Mutational analysis of a minibinder designed against a Corallincola universal stress protein

Target, the universal stress protein from Corallincola: MGELSVIYKHILVAIDLGVDSAKVALRGAALARAYGAKLSFVMVEPGIGDSSLEEIELGLDLSARIQPKRQQMMAEFISDNVDYPVTGQWLMSGEMNRQVNKVITATEADLLVAGKHMDHRWFTQHTGQSLAGHVISDLLLVTLETS

Starting minibinder, 75 residues: MTPEELYERALRIAREELGDELSRLTIDPVRDEDGEIYALRLSFPKEGGEQVFGFLPTEETVPSFLRSFIAEFRQ

Predicted starting complex, target first:
């Protein structure tokens, strides 16, 4: 058996710390192991989208007040669930497609792994299906059960 | 604070916290095509490559994430 060509070199996993995030993370880790790829994670928090005009005029950055707790939760999630070396962790805020693409660019990731809910109630077209039309790398959608 | 000012603050905190160990930590601004900072990239060399933490800089995230990252690598 000759040497197989390595297709993916850096896999980026998008998680939201929901009930099914472990399934997505484990699929990404399994793929990284299979290809000998680097493995990184990104979490995108909702941005300021619904901030009032008064909050904007006062200079309040509501997304910033949430992120510190989410960083610790993200680190603990990875430590508890992933048994493959993790090269990077990215904690962003804003519109999902834009922020994921920014991280893909910053990491030069060549595969994005994300979850897709079958009933579209929670992990909706705004996450999984919306990514399919906008992501600048290859995309693997992990089918998730209805929550 | 602006993203540029937050980057400078991160450099200052790292200098104060690490002293002689500062050369082992890299802090890079991550910029879009317009030159605007949209993330800070912290990295530390490890066996087999590097370990990276990227995040949106804010007045809260810069001190907390940087100190957490430093503490993790000092063990």
């Amino acid at each position: 058996m000759g040497e197989l060509s390595v297709i993916y070199k850096h896999i980026l996993v998008a998680i939201d710390l929901g009930v099914d995030s472990a399934k997505v993370a484990l699929r990404g880790a399994a793929l990284a192991r299979a290809y000998g790829a680097k493995l990184s994670f990104v979490m995108v928090e909702p941005g300021i989208g619904d901030s009032s005009l008064e909050e904007i005029e006062l200079g309040l950055d509501l997304s910033a007040r949430i992120q510190p707790k989410r960083q610790q939760m993200m680190a603990e999630f990875i430590s508890d669930n992933v048994d493959y070396p993790v090269t990077g962790q990215w904690l962003m805020s804003g519109e999902m497609n834009r922020q994921v693409n920014k991280v893909i660019t910053a990491t030069e990731a060549d595969l994005l792994v994300a979850g897709k809910h079958m009933d579209h109630r929670w992990f909706t077209q705004h996450t999984g299906q919306s990514l399919a039309g906008h992501v600048i790398s290859d995309l693997l959608l992990v089918t998730l059960e209805t929550s | 604070m602006t993203p540029e000012e937050l980057y400078e603050r991160a450099l200052r905190i790292a200098r104060e916290e690490l002293g002689d160990e500062l050369s082992r930590l890299t802090i890079d601004p991550v910029r879009d095509e317009d030159g605007e900072i949209y993330a800070l990239r912290l990295s530390f060399p490890k066996e087999g490559g590097e370990q990276v933490f990227g995040f949106l800089p804010t007045e809260e995230t810069v001190p907390s994430f940087l100190r957490s990252f430093i503490a993790e690598f000092r063990q």

The site centres on a target strand, Gly88 to Ser93. The binder's third strand and the loop after it pair with this stretch, with Val52, Gly54 and Leu56 making backbone hydrogen bonds along target Thr87, Gln89 and Leu91. From the binder's second strand, Tyr38 and Ala39 cover target Met92, and Arg41 rests on target Trp90. Phe65, in the binder's second helix, lies against target Gln67, Pro68, Gln71 and Leu91.

All structures and effects on binding are computed from a model's view of the interface, not measured. Each variant is built on and compared with the baseline, the best design so far. Residues belong to the binder unless marked as the target's.

Mutant p.Gln51Ile has diminished predicted binding. Gln51, in the third strand, only grazes target Val86 and Thr87, and isoleucine does the same. The contacts do not explain the loss, although a branched nonpolar side chain may suit this edge of the site poorly.

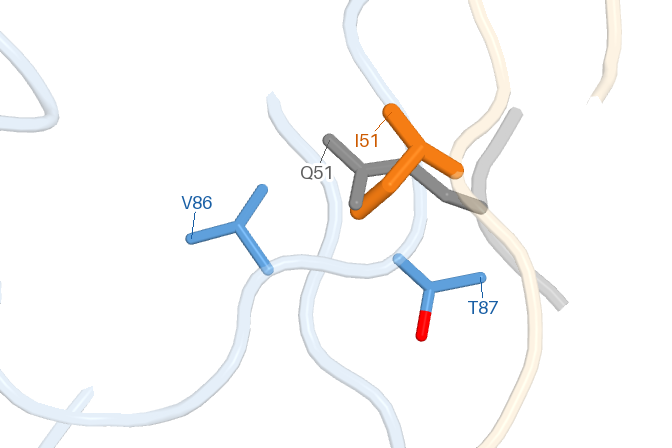
p.Gln51Ile beside target Val86 and Thr87, with the old side chain gray, the new one orange and target residues blue. The close-ups each come from a single predicted structure, whose polar contacts are dashed; the description keeps to bonds found in a majority of the models.

With p.Gly54Met + p.Glu60Asp applied, predicted binding is greatly reduced. Gly54 pairs with target Gln89 and Leu91, while loop residue Glu60 skims target Ala64 and Pro68. The variant cannot be placed reliably, so its contacts are unknown. Methionine may crowd the paired strands.

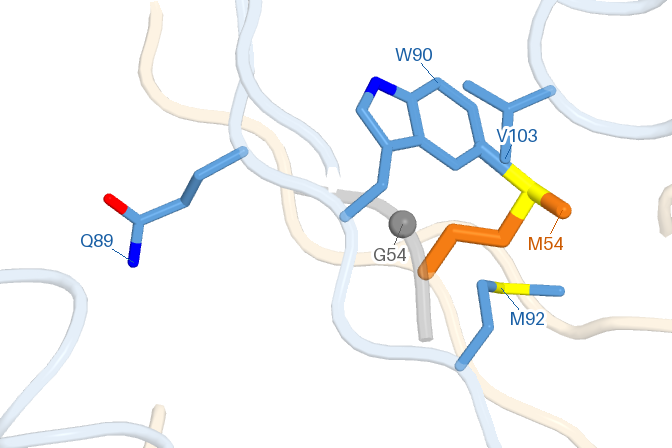
p.Gly54Met with target Gln89, Trp90, Met92 and Val103.

For p.Ala39Phe + p.Glu60Tyr, the computed binding outlook is strongly negative. No dependable complex emerges. The methyl group of Ala39 already touches target Met92, so a ring may not fit there, though the tyrosine in the loop could also contribute.

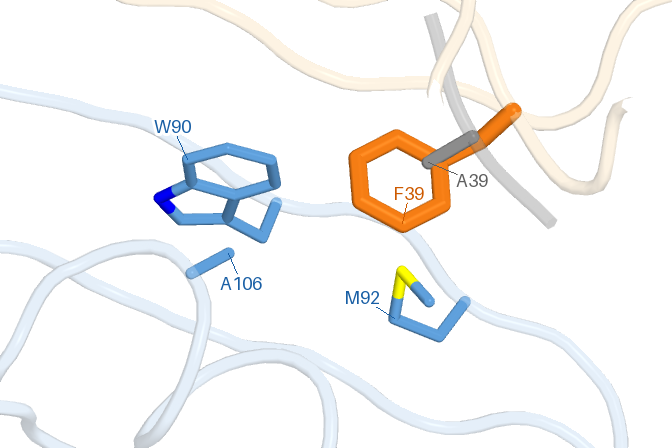
p.Ala39Phe with target Trp90, Met92 and Ala106.

The p.Gln51Asn + p.Phe55Leu variant is predicted to be highly detrimental. Both original residues touch the target lightly, Gln51 at target Val86 and Thr87, and Phe55 along target Trp90 to Met92. Such marginal contacts do not explain why the modelled binding mode becomes uncertain; the substitutions may unsettle the third strand itself.

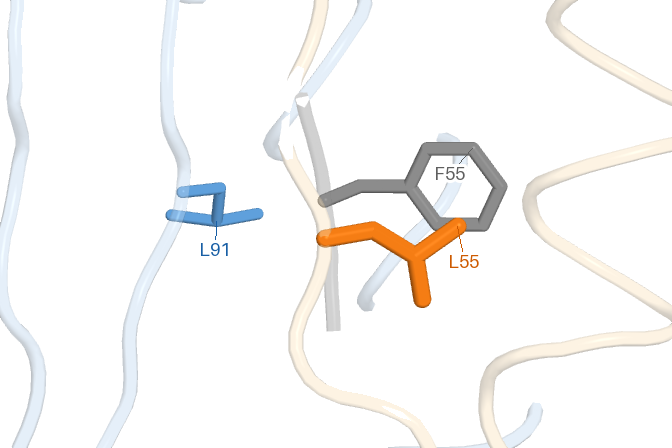
p.Phe55Leu beside target Leu91.

Mutant p.Ala39Tyr + p.Phe53Trp shows sharply diminished binding in the model, which finds no convincing placement. Ala39 normally meets target Met92, and Phe53 lies against target Gln71 and Gln89. Both side chains grow at positions already in contact, which suggests overcrowding.

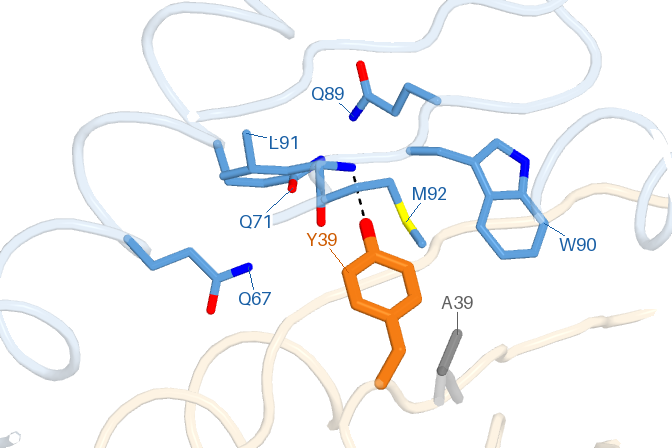
p.Ala39Tyr with target residues including Trp90, Leu91 and Met92.

With p.Leu66Val applied, binding is predicted to be enhanced, and this variant becomes the baseline. Neither leucine nor valine at this second-helix position keeps a contact with the target. The benefit is presumably indirect, perhaps through the seating of the helix that carries Phe65.

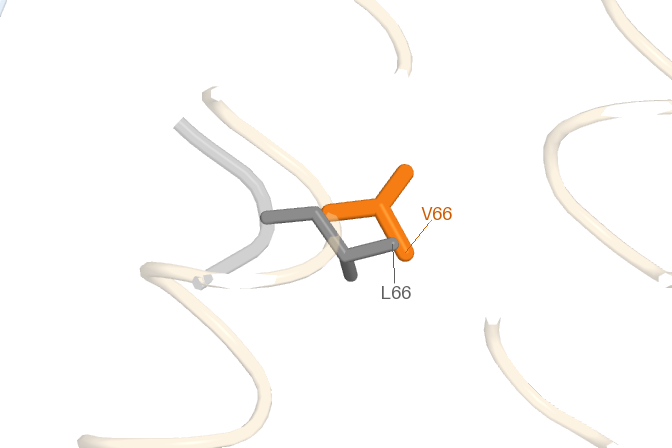
p.Leu66Val, with no target residue near enough to draw.

The computed outlook for p.Tyr38Phe + p.Thr58Val is strongly negative, and the complex is poorly defined. Tyr38 contacts target Met92 and Lys102 and hydrogen-bonds to the backbone of the latter, while loop residue Thr58 has no lasting target contact. Loss of the tyrosine hydroxyl is a plausible cause, but so is an altered loop.

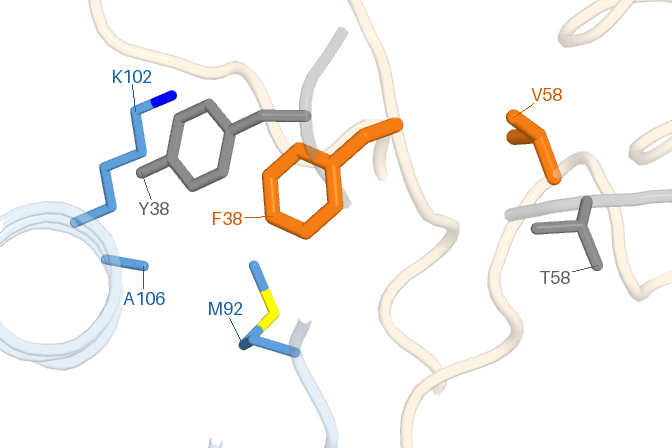
p.Tyr38Phe + p.Thr58Val overlaid on the baseline pose, with target Met92, Lys102 and Ala106.

Modelling rates p.Gln51Tyr + p.Thr61Ser as highly detrimental. Tyr51 lies against target Thr87 and hydrogen-bonds to target Gln89, both of which glutamine only brushed. In the second helix, Ser61 loses most of the contact that threonine made with target Gln67. New contacts at one position evidently do not ensure a better interface overall.

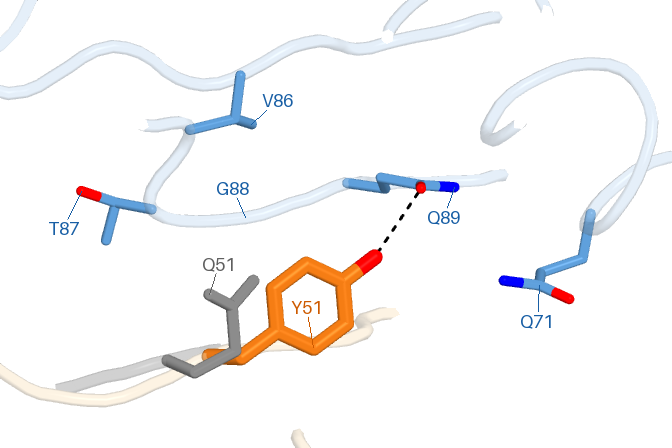
p.Gln51Tyr with target Gln71 and Val86 to Gln89.

Mutant p.Glu33Val + p.Gly54Thr has greatly diminished predicted binding and no trustworthy bound arrangement. Glu33 sits in a loop without a regular target partner, whereas Gly54 is central to the strand pairing. A branched side chain there may obstruct the approach to target Gln89 and Leu91.

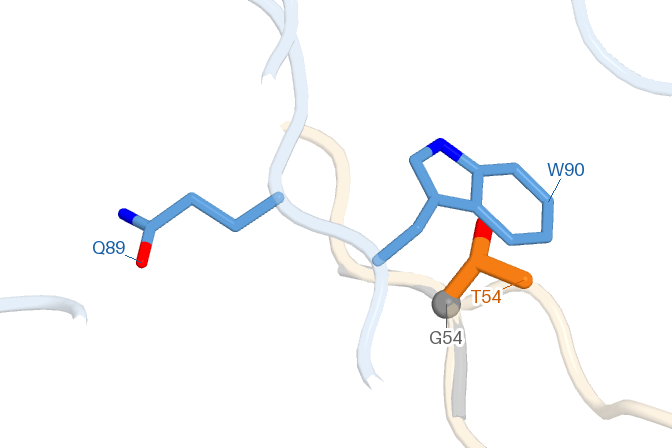
p.Gly54Thr overlaid on the baseline pose, with target Gln89 and Trp90.

With p.Arg41Leu + p.Leu56Met applied, binding is expected to be reduced. Leu41 still meets target Trp90, and Met56 keeps the backbone bond to target Leu91 while reaching target Ser93. Elsewhere, Ser64 gains contact with target Pro68, but Val52 loses target Trp90. Poorer coverage of that tryptophan may outweigh the gains.

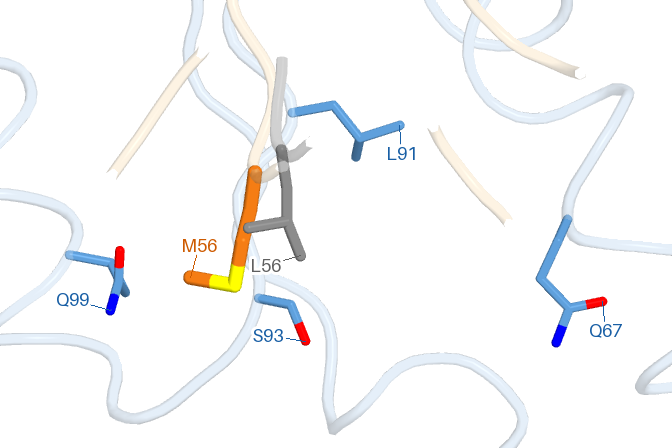
p.Leu56Met with target Gln67, Leu91, Ser93 and Gln99.

For p.Gly54Ala + p.Leu56Phe, the predicted outlook is strongly negative. Both positions retain their backbone bonds, while Ala54 now touches target Trp90 and Phe56 touches target Ser93. Again Ser64 gains target Pro68 and Val52 loses target Trp90. The added bulk may shift the binder across the site even with the strands paired.

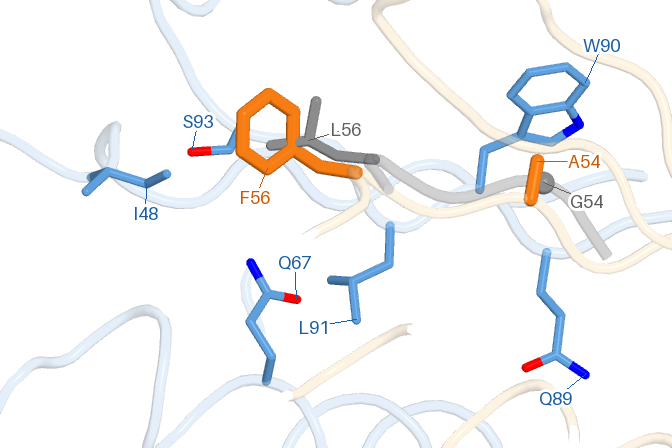
p.Gly54Ala + p.Leu56Phe with target residues including Gln89, Trp90, Leu91 and Ser93.

The computed verdict on p.Arg41Leu + p.Phe55Ile is highly detrimental, with the binder's position left unresolved. Arg41 had covered target Trp90, and Phe55 had skimmed target Trp90 to Met92. Leucine cannot offer the cation–π interaction that arginine can make with an indole, and losing the Phe55 ring may compound the effect.

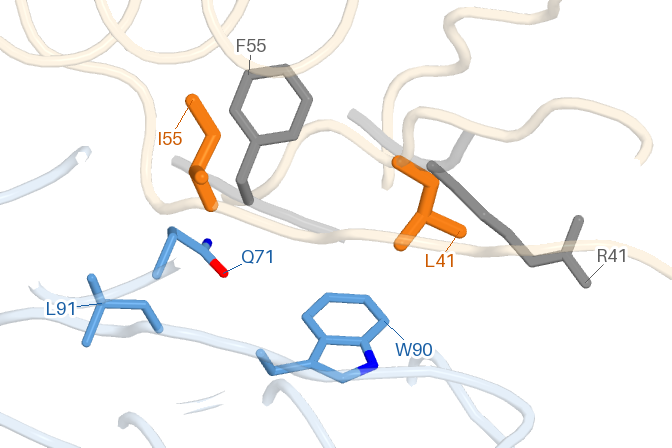
p.Arg41Leu + p.Phe55Ile with target Gln71, Trp90 and Leu91.

Mutant p.Gly54Ala + p.Pro57Lys is predicted to bind far less well, and its contacts cannot be assigned. Alanine adds a methyl group where Gly54 pairs with target Gln89 and Leu91. Pro57 has no consistent target contact, but its rigidity may help shape the loop leaving that strand.

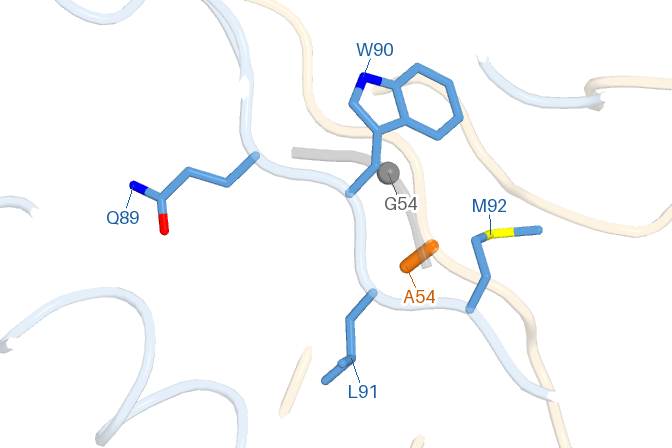
p.Gly54Ala overlaid on the baseline pose, with target Gln89 to Met92.

With p.Glu33Phe + p.Arg41Lys applied, modelled binding is greatly reduced. Position 33 stays out of the interface, lysine takes over from arginine against target Trp90, and Ser64 picks up target Pro68. These contacts leave the drop unexplained, although lysine lacks the flat guanidinium group that stacks well on aromatic rings.

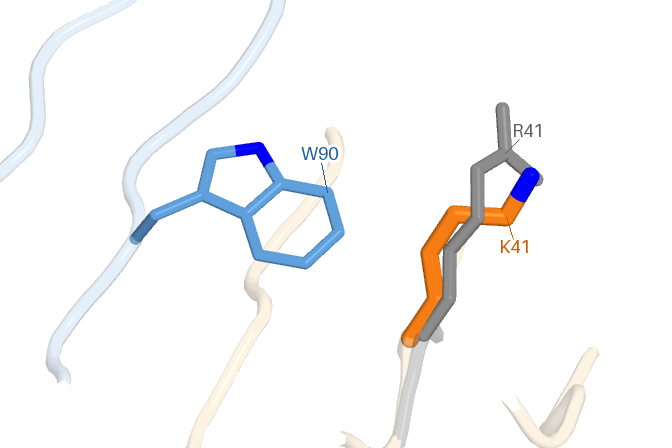
p.Arg41Lys beside target Trp90.

The predicted outlook for p.Glu60Asp is neutral, and the baseline is retained. The shorter side chain gives up faint contacts with target Ala64 and Pro68, while binder Ser64 moves against target Pro68. This tolerance suggests that methionine was the main liability in the earlier p.Gly54Met + p.Glu60Asp variant.

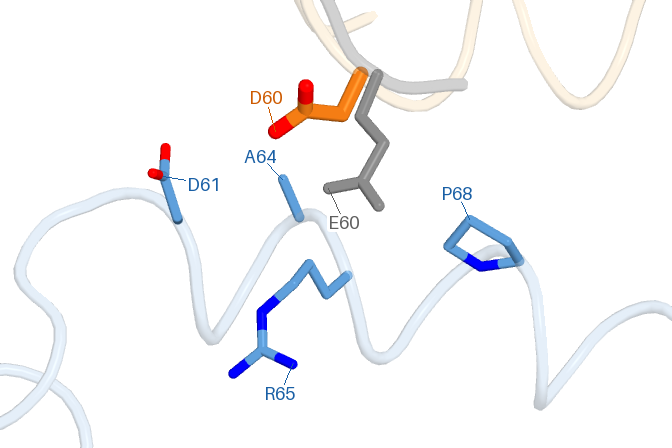
p.Glu60Asp with target Asp61, Ala64, Arg65 and Pro68.

Modelling rates p.Val30Leu + p.Ser68Asn as beneficial, and both mutations join the baseline. In the first strand, Val30 hardly reached target Trp90 and Ala106, whereas the longer leucine settles against the tryptophan. In the second helix, Ser68 had no stable partner, but asparagine contacts and hydrogen-bonds to target Gln71. Gln51 also gains a bond to the backbone of target Thr87. Either mutation could account for the gain, since one sets a nonpolar group on a ring and the other pairs two amide-bearing residues.

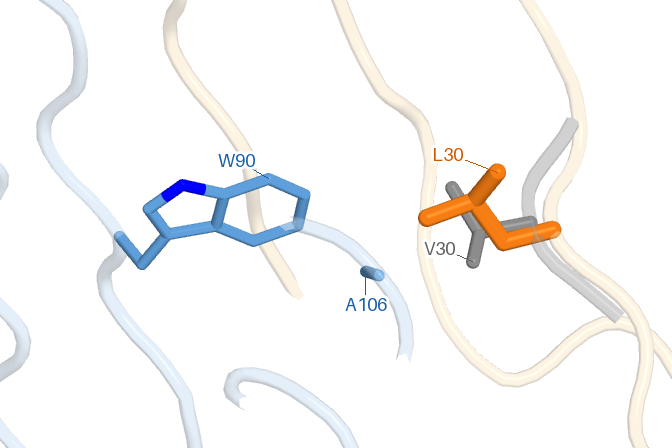
p.Val30Leu with target Trp90 and Ala106.

Mutant p.Gln51Asn + p.Phe65Thr has diminished predicted binding. The shorter Asn51 loses the hydrogen bonds to the backbone of target Val86 and Thr87. Thr65 hydrogen-bonds to target Gln67 but gives up the ring's broad packing on target Ile66, Gln67, Pro68, Gln71 and Leu91. Leu56 also loses its backbone bond to target Leu91. The new polar contact appears too little to compensate.

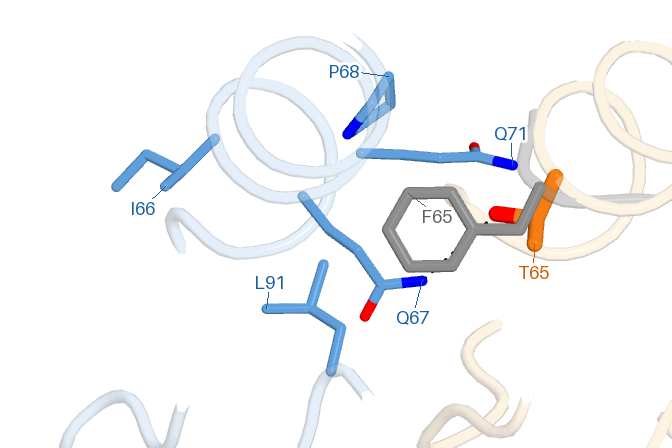
p.Phe65Thr with target Ile66, Gln67, Pro68, Gln71 and Leu91.

With p.Leu56Ser + p.Thr61Val applied, predicted binding is enhanced, and both mutations are carried forward. Ser56 keeps the backbone bond to target Leu91, adds contact with target Met92 and Ser93, and hydrogen-bonds to the latter's backbone. Val61 extends threonine's contact with target Ile66 to include target Pro68. Phe55 now rests on target Leu91, and the Phe65 backbone bonds to target Gln71. A small polar residue by the strand and a nonpolar one by the proline may allow a closer fit, though their effects are not separated.

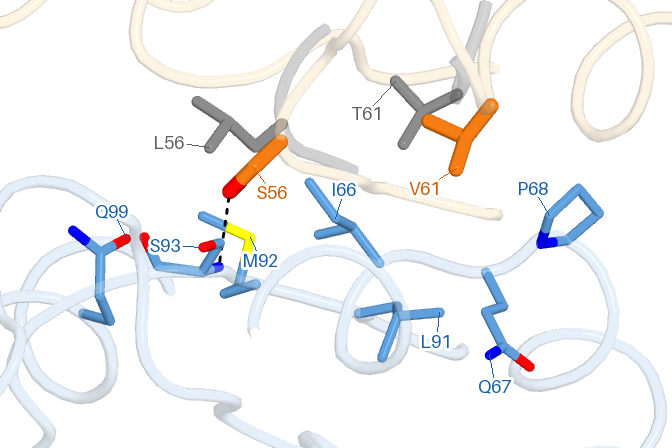
p.Leu56Ser + p.Thr61Val with target residues including Ile66, Pro68, Met92 and Ser93.

For p.Arg41Gln + p.Gly54Pro, the computed outlook is strongly negative, and no credible complex is found. Proline lacks the amide hydrogen needed to reproduce the pairing of Gly54 with target Gln89 and Leu91, so it probably breaks the strand. Glutamine also removes the positive charge beside target Trp90.

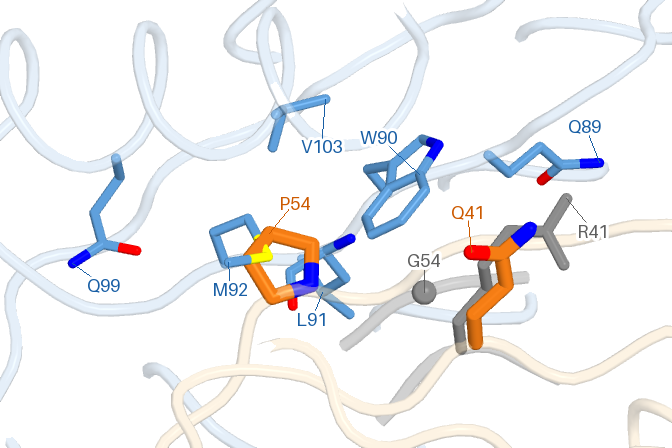
p.Arg41Gln + p.Gly54Pro overlaid on the baseline pose, with target residues including Gln89, Trp90 and Leu91.

The best design overall carries p.Val30Leu + p.Leu56Ser + p.Thr61Val + p.Leu66Val + p.Ser68Asn. It is predicted to bind far better than the starting design, and its interface is modelled with confidence.

Final sequence: MTPEELYERALRIAREELGDELSRLTIDPLRDEDGEIYALRLSFPKEGGEQVFGFSPTEEVVPSFVRNFIAEFRQ

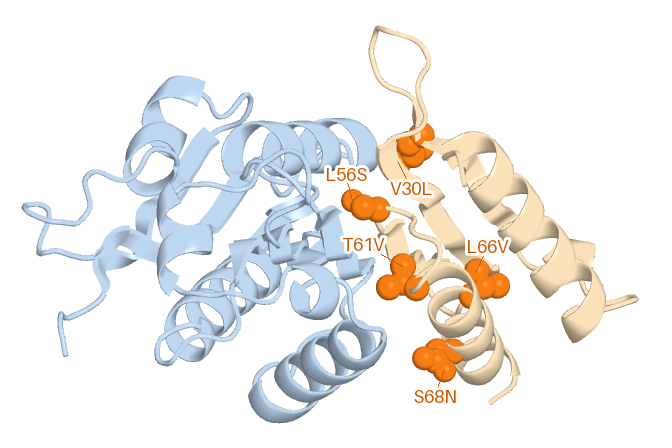
The whole final complex, with the target pale blue, the binder pale orange and side chains that differ from the start as orange spheres.

Against this target, the predictions favor a binder that pairs its backbone with target Thr87, Gln89 and Leu91 through positions 52, 54 and 56. Glycine appears to suit position 54: every variant replacing it fares far worse, although each carries a second mutation. At the ends of this stretch, the favored design uses Gln51, long enough to reach the backbone of target Val86 and Thr87, and the small, polar Ser56 beside target Ser93.

On one side of the strand, the predictions favor covering target Trp90 with Leu30, Arg41 and Val52, and target Met92 with Tyr38 and a small Ala39. On the other, they favor aromatic rings at positions 53, 55 and 65 around target Leu91, a nonpolar Val61 against target Ile66 and Pro68, and the amide of Asn68 beside target Gln71. Position 60 tolerates either acidic residue. Valine at position 66, outside the interface, is the only improvement isolated as a single mutation, and most other preferences are inferred from pairs. On that evidence, the changes to avoid are any side chain at 54, large rings at 39, replacement of Arg41 or Gln51, and exchange of the Phe65 ring for a small polar group.